Researcher: The target is the bacterial transcriptional regulator IscR: MASFVKLSEACTLALHTMAFLACDDEGKLSARELSVQLKASFDHLSKVLQRLTKADLVRPVRGPQGGFVLARPAGEISLLDVVESIEGRMEPSSCPLSKPFCPTGGCALGCVMKDVEAKLSGHYSKTSLEQLCQAIKKENR

The starting design is a 67-residue minibinder: SRERDKKIADELFELVKKDDDEDLENEAVSFKVLGEEEEKIEKFKDFMKDAKPENRKILENVLKKAQ

Here is the predicted structure of the unmutated complex.
Amino acid sequence: MASFVKLSEACTLALHTMAFLACDDEGKLSARELSVQLKASFDHLSKVLQRLTKADLVRPVRGPQGGFVLARPAGEISLLDVVESIEGRMEPSSCPLSKPFCPTGGCALGCVMKDVEAKLSGHYSKTSLEQLCQAIKKENR
Amino acid sequence: SRERDKKIADELFELVKKDDDEDLENEAVSFKVLGEEEEKIEKFKDFMKDAKPENRKILENVLKKAQ
């Protein structure tokens, strides 16, 4: 199935990591638990967790029965925070078709994509991990 | 230093491939994820004390050579 909007594999892993952490009753998941839930190798997981930790979204807990926790309360972390920790600060995009086609300084296709991106960014910035977790739990009831 | 930390992380991940040990898995991932933290090496040394003897010996040698 094709899609006009697609998040990177790393970003998808990051969002799922943060959702699992936000929804966990104890608020802590081991590397093994995350690896199993995400179907990701420890190497791939560590790369995603490095970015999340650098962005102050996740913190490792060292020692016996260690693992990973949210670095801040779930209600204080937006979906946009997670996306930007992986993709970088969202910039107004150029044409999604990659090659310049429009003969003027404006692009009719590009302006629609900018509107879509602004709408997505707005929604992601207003949705916290706590809200996401509440929505997930409501859907699973 | 970063070179020491990289050597330790690499060896931890090699040990994870050989040994089905959740504490080793957590330490390997956590150590790689952590930046330069004041107590990173001290907590790693505490981990080594509880590691299997063969793993502890390997990790101690890596730490000594990297210093």

Where does it sit?

Modeller: Its second helix lies against the target's helical residues A31, F42, S46, L49, Q50 and T53, with R32 and D43 offering charges. Its third helix approaches the target's strand and loop from P60 to F68. All structures and binding outcomes here are computed, not measured.

Researcher: The first trial changes F to Q at position 31, in the binder's second helix. F31 only grazes the target's R62. How would you describe the impact on binding?

Modeller: Strongly negative, most likely. No reliable bound arrangement emerges. So faint a contact doesn't explain that; the ring may support the binder's own fold.

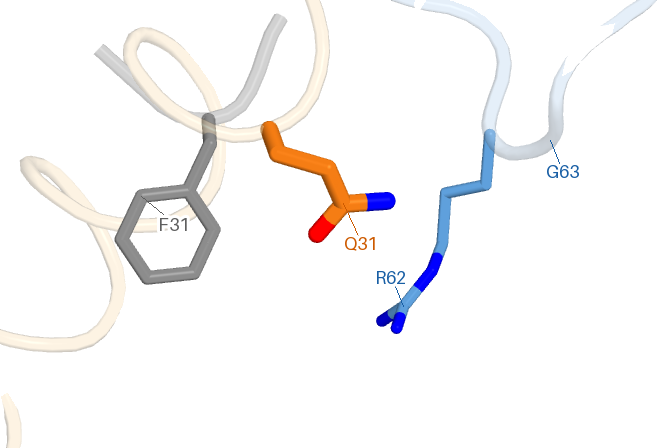
F to Q at position 31 near target R62 and G63, with the old side chain gray, the new one orange and target residues blue. These views use one predicted model apiece and draw its polar contacts as dashes; the text counts only contacts that most of the models share.

Researcher: In the third helix, binder K43 rests against target R62. What is K to F at position 43 likely to do to binding?

Modeller: Likely diminish it. The ring lies against target P60, V61 and R62, and binder D23 and D50 reach target P64. But binder V16 leaves target F42, V33 leaves target T53, and E27 loses its salt bridge to target R62. The local gain seems to unsettle the rest of the interface.

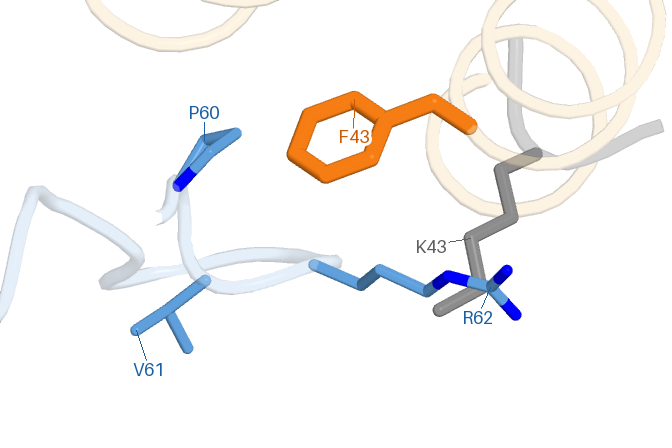
K to F at position 43, with target P60, V61 and R62.

Researcher: D21, in the loop before the binder's second helix, hardly meets target R32. Does D to K at position 21 reduce affinity?

Modeller: Yes, the predicted drop is large, and the binder has no dependable placement. A positive charge near an arginine could be unfavorable, but the aspartate may matter more for shaping its own loop.

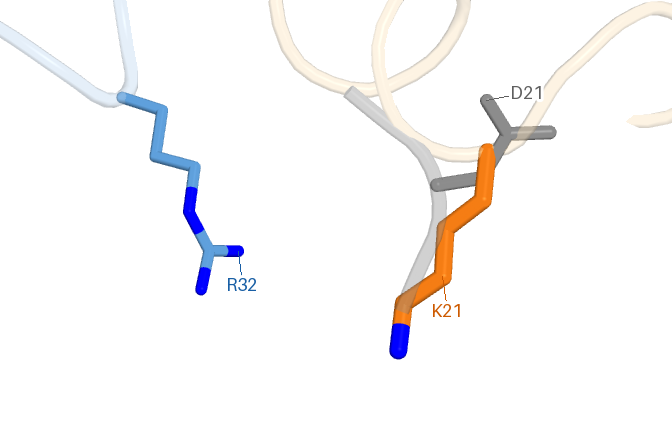
D to K at position 21, with target R32.

Researcher: Binder K32, in the second helix, forms a salt bridge with target D43, leans on S46 and hydrogen-bonds through its backbone to Q50. Briefly: K to F at position 32 and binding?

Modeller: It is predicted to impair it severely, leaving the complex uncertain. Phenylalanine cannot pair with the target's aspartate, and probably suits this polar patch poorly.

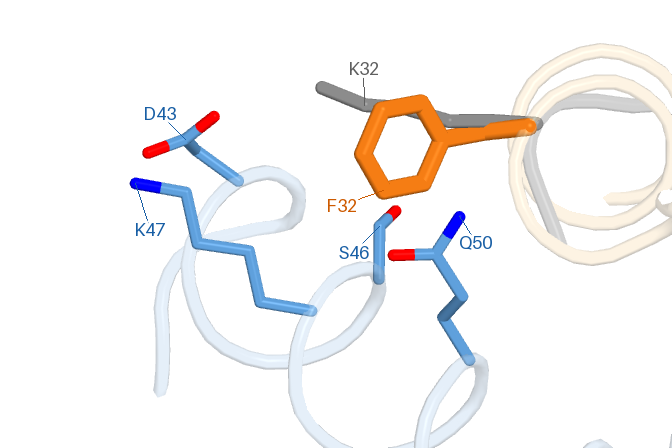
K to F at position 32, with target D43, S46, K47 and Q50.

Researcher: Back to binder D21 and its faint contact with target R32. Does D to W at position 21 make the binder less effective?

Modeller: Yes, far less effective in the prediction, with no convincing fit. Tryptophan is neutral, so repulsion cannot account for both results here. Losing the aspartate looks like the common cause.

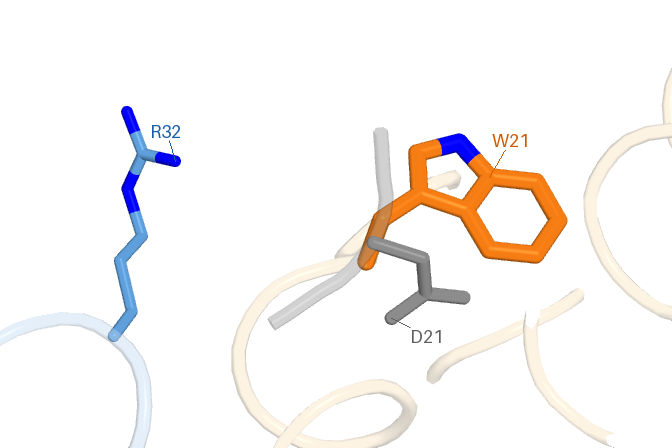
D to W at position 21, with target R32.

Researcher: Binder E25, in the second helix, makes a salt bridge with target R32 and lies against F42. What's the binding outcome of E to M at position 25?

Modeller: A large predicted reduction, with no trustworthy complex. Methionine could still cover a ring, but it has no charge to offer the arginine, which is the likely cost.

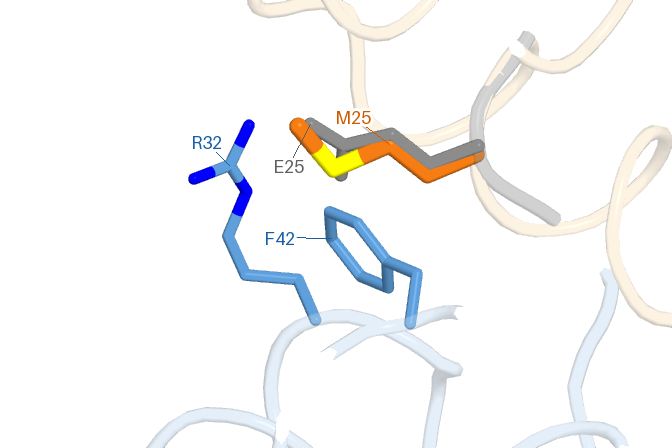
E to M at position 25, with target R32 and F42.

Researcher: Further along that helix, binder V29 nestles among target A31, F42, S46 and F68. How would V to L at position 29 affect binding?

Modeller: Very negatively, most likely. The binder finds no clear seat. Leucine is also hydrophobic but reaches further, so I infer that the pocket has little spare room.

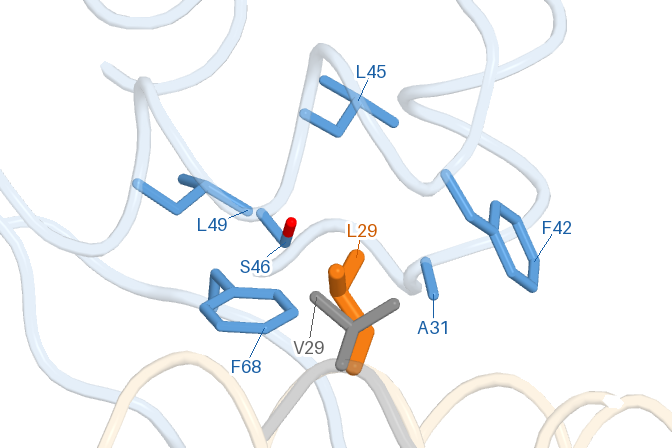
V to L at position 29, with target A31, F42, L45, S46, L49 and F68.

Researcher: A turn later, binder V33 touches target S46, L49, Q50 and T53. What is V to H at position 33 likely to do?

Modeller: Likely diminish binding greatly, with the docking left unresolved. A larger, more polar ring probably cannot sit as close to the target's helix as valine does.

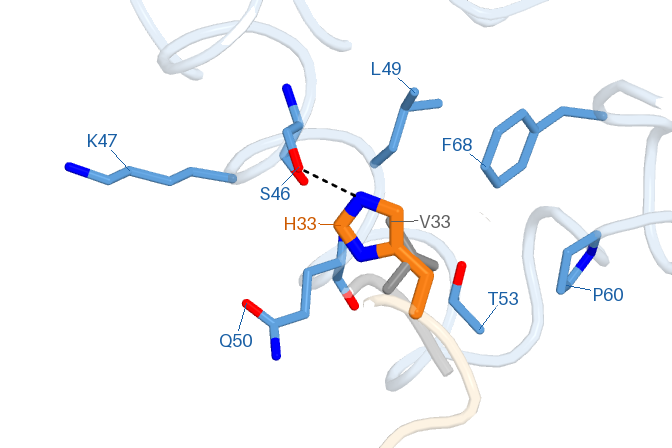
V to H at position 33, with target S46, L49, Q50 and T53 among the surrounding residues.

Researcher: Binder E27, also in the second helix, has a salt bridge with target R62. Does E to L at position 27 reduce affinity?

Modeller: No, it raises the predicted affinity, and this becomes the working design. L27 makes no lasting target contact. Instead, binder D46 takes up target R62 through a salt bridge and a backbone hydrogen bond, and binder F47 meets target P60. Binder N26 loses its hydrogen bond to target G66, and binder V33 slips off target S46 and T53. Removing the glutamate may free the arginine to engage the third helix.

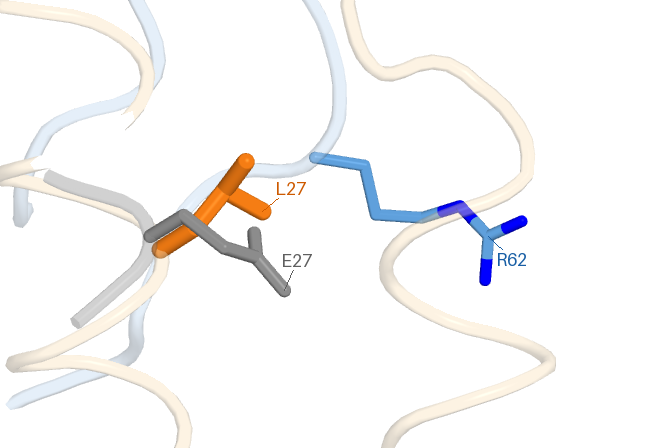
E to L at position 27, with target R62.

Researcher: With L27 in place, binder V29 contacts target A31, S46 and F68. Briefly: V to L at position 29 in this setting?

Modeller: It sharply impairs predicted binding, again without a credible complex. The same result in both backgrounds supports a size limit at this pocket.

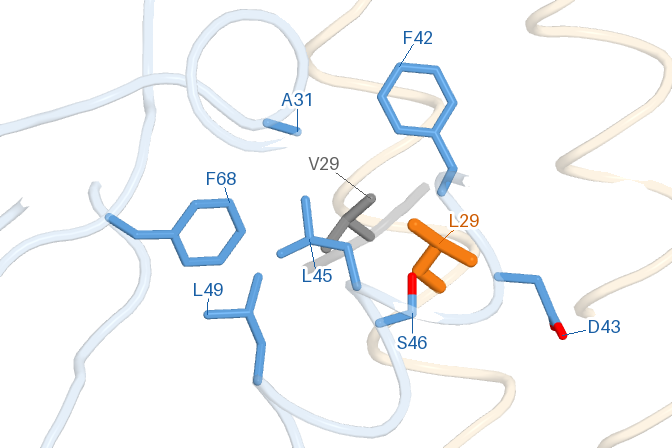
V to L at position 29, with target A31, F42, S46 and F68 among the surrounding residues.

Researcher: F13, in the binder's first helix, lies against target F42. Does F to I at position 13 make the binder less effective?

Modeller: Yes, it is expected to be much less effective, and its position becomes uncertain. Hydrophobicity alone seems insufficient; the target's ring may need the reach and flat face of another aromatic.

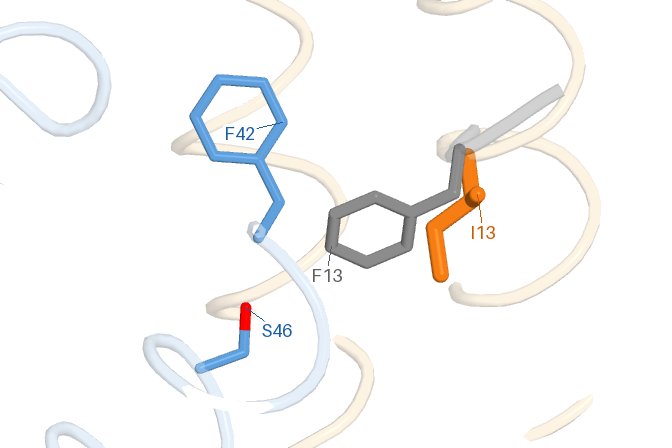
F to I at position 13, with target F42 and S46.

Researcher: Binder N26, in the second helix, touches target S30 and G66 and hydrogen-bonds to the backbone of A31. What's the outcome of N to L at position 26?

Modeller: A steep reduction in modelled binding, with no settled arrangement. Leucine is similar in size but cannot make that hydrogen bond, so it would probably leave target backbone groups covered and unpartnered.

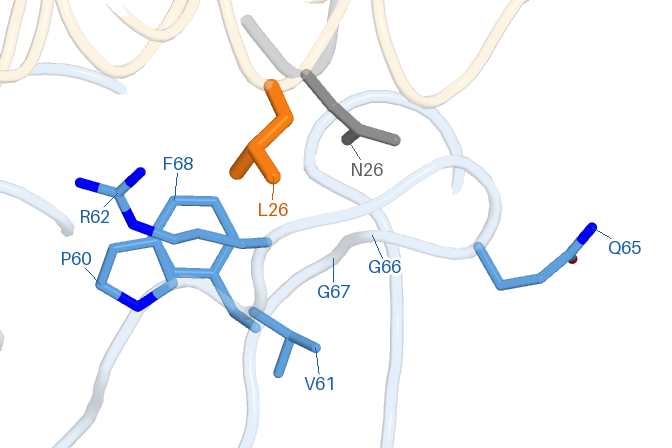
N to L at position 26, with the target segments P60 to R62 and Q65 to F68.

Researcher: In the working design, binder D21 still only brushes target R32. How would you describe the impact of D to E at position 21?

Modeller: Strongly negative, most likely, with no reliable placement even though the charge is kept. The contacts don't explain it. Aspartate's short side chain often stabilizes turns and helix starts, a role that would fit the results for lysine, tryptophan and glutamate alike.

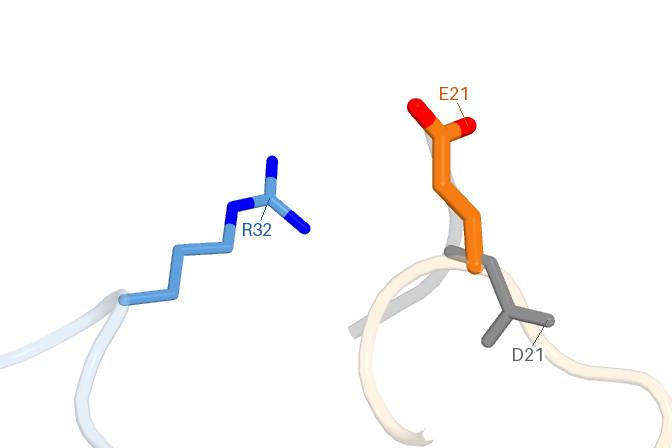
D to E at position 21, with target R32.

Researcher: Binder D50, in the third helix, now has a salt bridge with target R62. What is D to S at position 50 likely to do?

Modeller: Likely weaken binding a great deal; no well-defined complex appears. Serine is short and uncharged, so the third helix presumably loses part of its hold on the arginine.

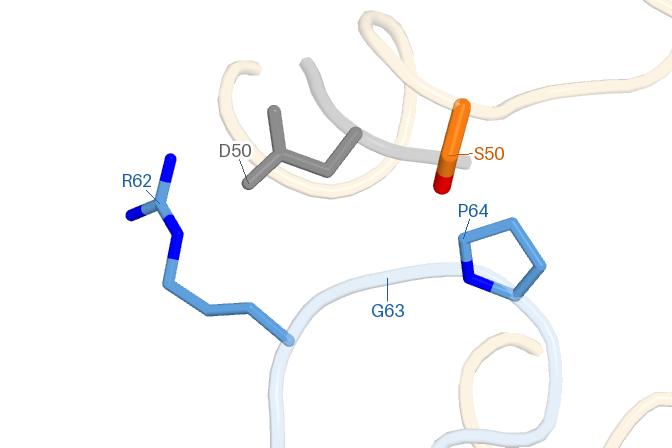
D to S at position 50, with target R62, G63 and P64.

Researcher: Return to binder N26, against target S30 and G66 and bonded to the A31 backbone. Does N to D at position 26 reduce affinity?

Modeller: Yes, it reduces predicted affinity, though less than leucine does. D26 keeps target S30 and the bond to A31, and adds one to the G67 backbone. It no longer rests on G66, and binder V16 leaves target F42. Hydrogen bonding seems to preserve the docking, while a neutral amide that can both donate and accept appears to fit better.

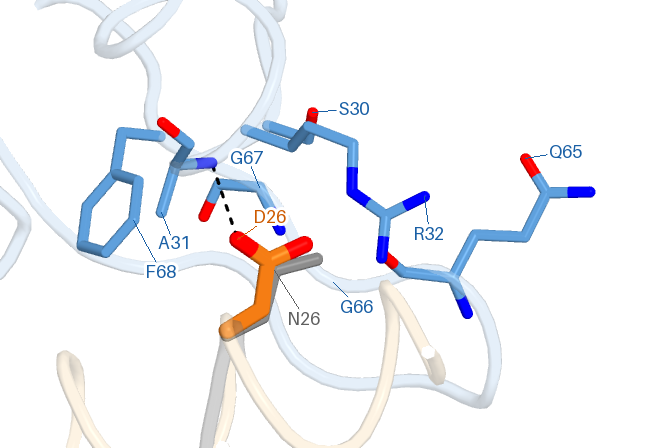
N to D at position 26, with target S30 to R32 and Q65 to F68.

Researcher: Binder E25 lies against target R32 and F42, with a salt bridge to the arginine. Briefly: E to D at position 25 and binding?

Modeller: It impairs it heavily in the prediction, and the fit is unresolved. Methionine offers length without charge, and aspartate charge without length, so this position seems to need both.

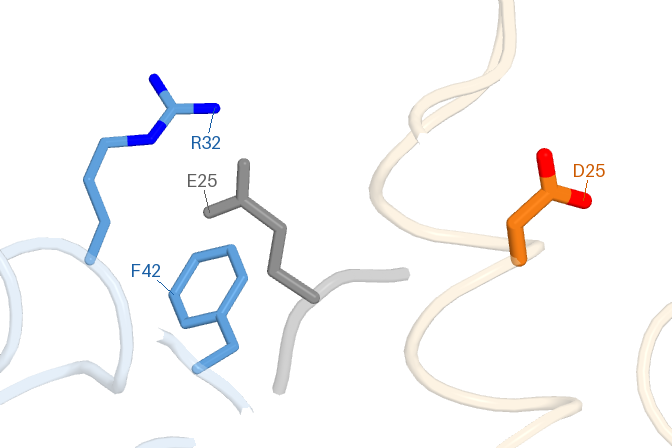
E to D at position 25, with target R32 and F42.

Researcher: E22, early in the binder's second helix, hydrogen-bonds to target S30 and touches R32, but sits near the like-charged E33. Does E to R at position 22 make the binder less effective?

Modeller: Yes, far less by prediction, with no dependable docking. Arginine might pair with target E33, but it brings bulk and positive charge beside R32 and probably disrupts the bond to S30.

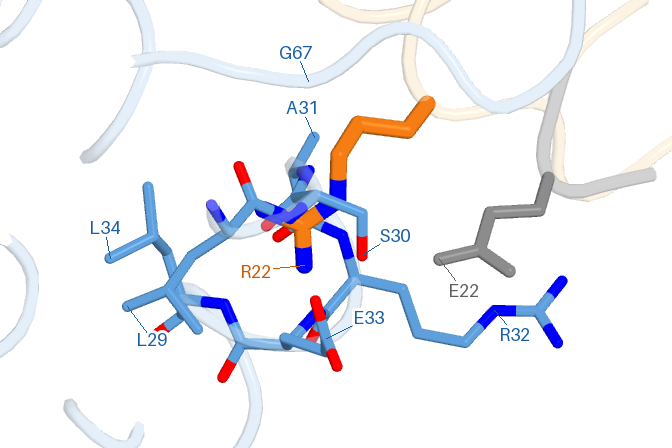
E to R at position 22, with target S30, R32 and E33 among the surrounding residues.

Researcher: In the working design, binder K43 has no consistent target contact. What's the binding outcome of K to Y at position 43?

Modeller: A predicted improvement, and the change is kept. Y43 lies along target P60, V61 and R62 and hydrogen-bonds to the V61 backbone. Binder V33 regains target S46 and T53, and binder E42 meets target R62. Binder V33 and F47 leave target P60, and binder D46 loses its backbone bond to target R62.

The hydroxyl may anchor the ring in a way phenylalanine cannot. However, phenylalanine appears only alongside E27 and tyrosine only alongside L27, so the hydroxyl's share isn't isolated.

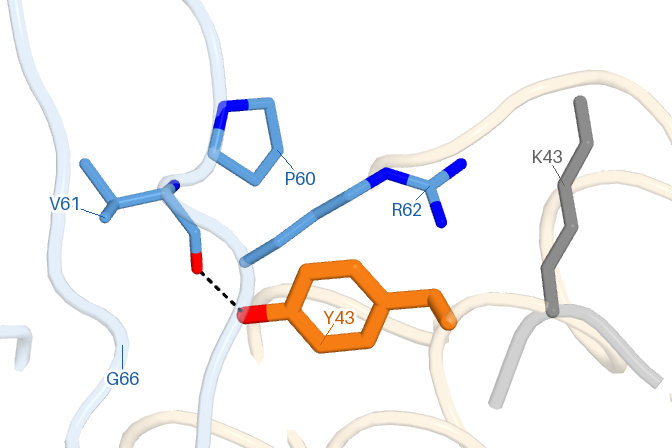
K to Y at position 43, with target P60, V61, R62 and G66.

Researcher: Which design comes out best overall?

Modeller: The one with E to L at position 27 and K to Y at position 43. Its predicted binding is far better than the start's, and its interface is modelled with confidence: SRERDKKIADELFELVKKDDDEDLENLAVSFKVLGEEEEKIEYFKDFMKDAKPENRKILENVLKKAQ

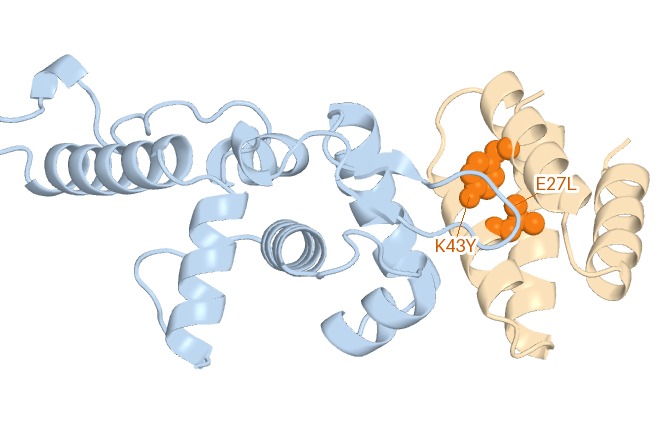
The whole final complex, with the target pale blue, the binder pale orange and the side chains that differ from the start as orange spheres.

Researcher: So what does this target want from a binder?

Modeller: The predictions favor a close-fitting hydrophobic center. That means compact valines at binder positions 29 and 33, against target F68 and the helix from F42 to T53, and an aromatic at 13 against target F42.

Around it, they favor precisely matched polar groups: glutamates at binder 22 and 25 for target S30 and R32, asparagine at 26 for the target's backbone, and lysine at 32 for target D43.

At the target's P60 to P64 stretch, they favor tyrosine at binder 43, with leucine rather than glutamate at 27. Target R62 then pairs with binder E42 and D46, while binder F47 and D50 rest on target P64.

They disfavor larger side chains at 29 or 33, removing or reversing the charges at 22, 25 and 32, and shortening the acid at 25. They also argue against replacing binder D21 or F31, which seem important despite scarcely meeting the target.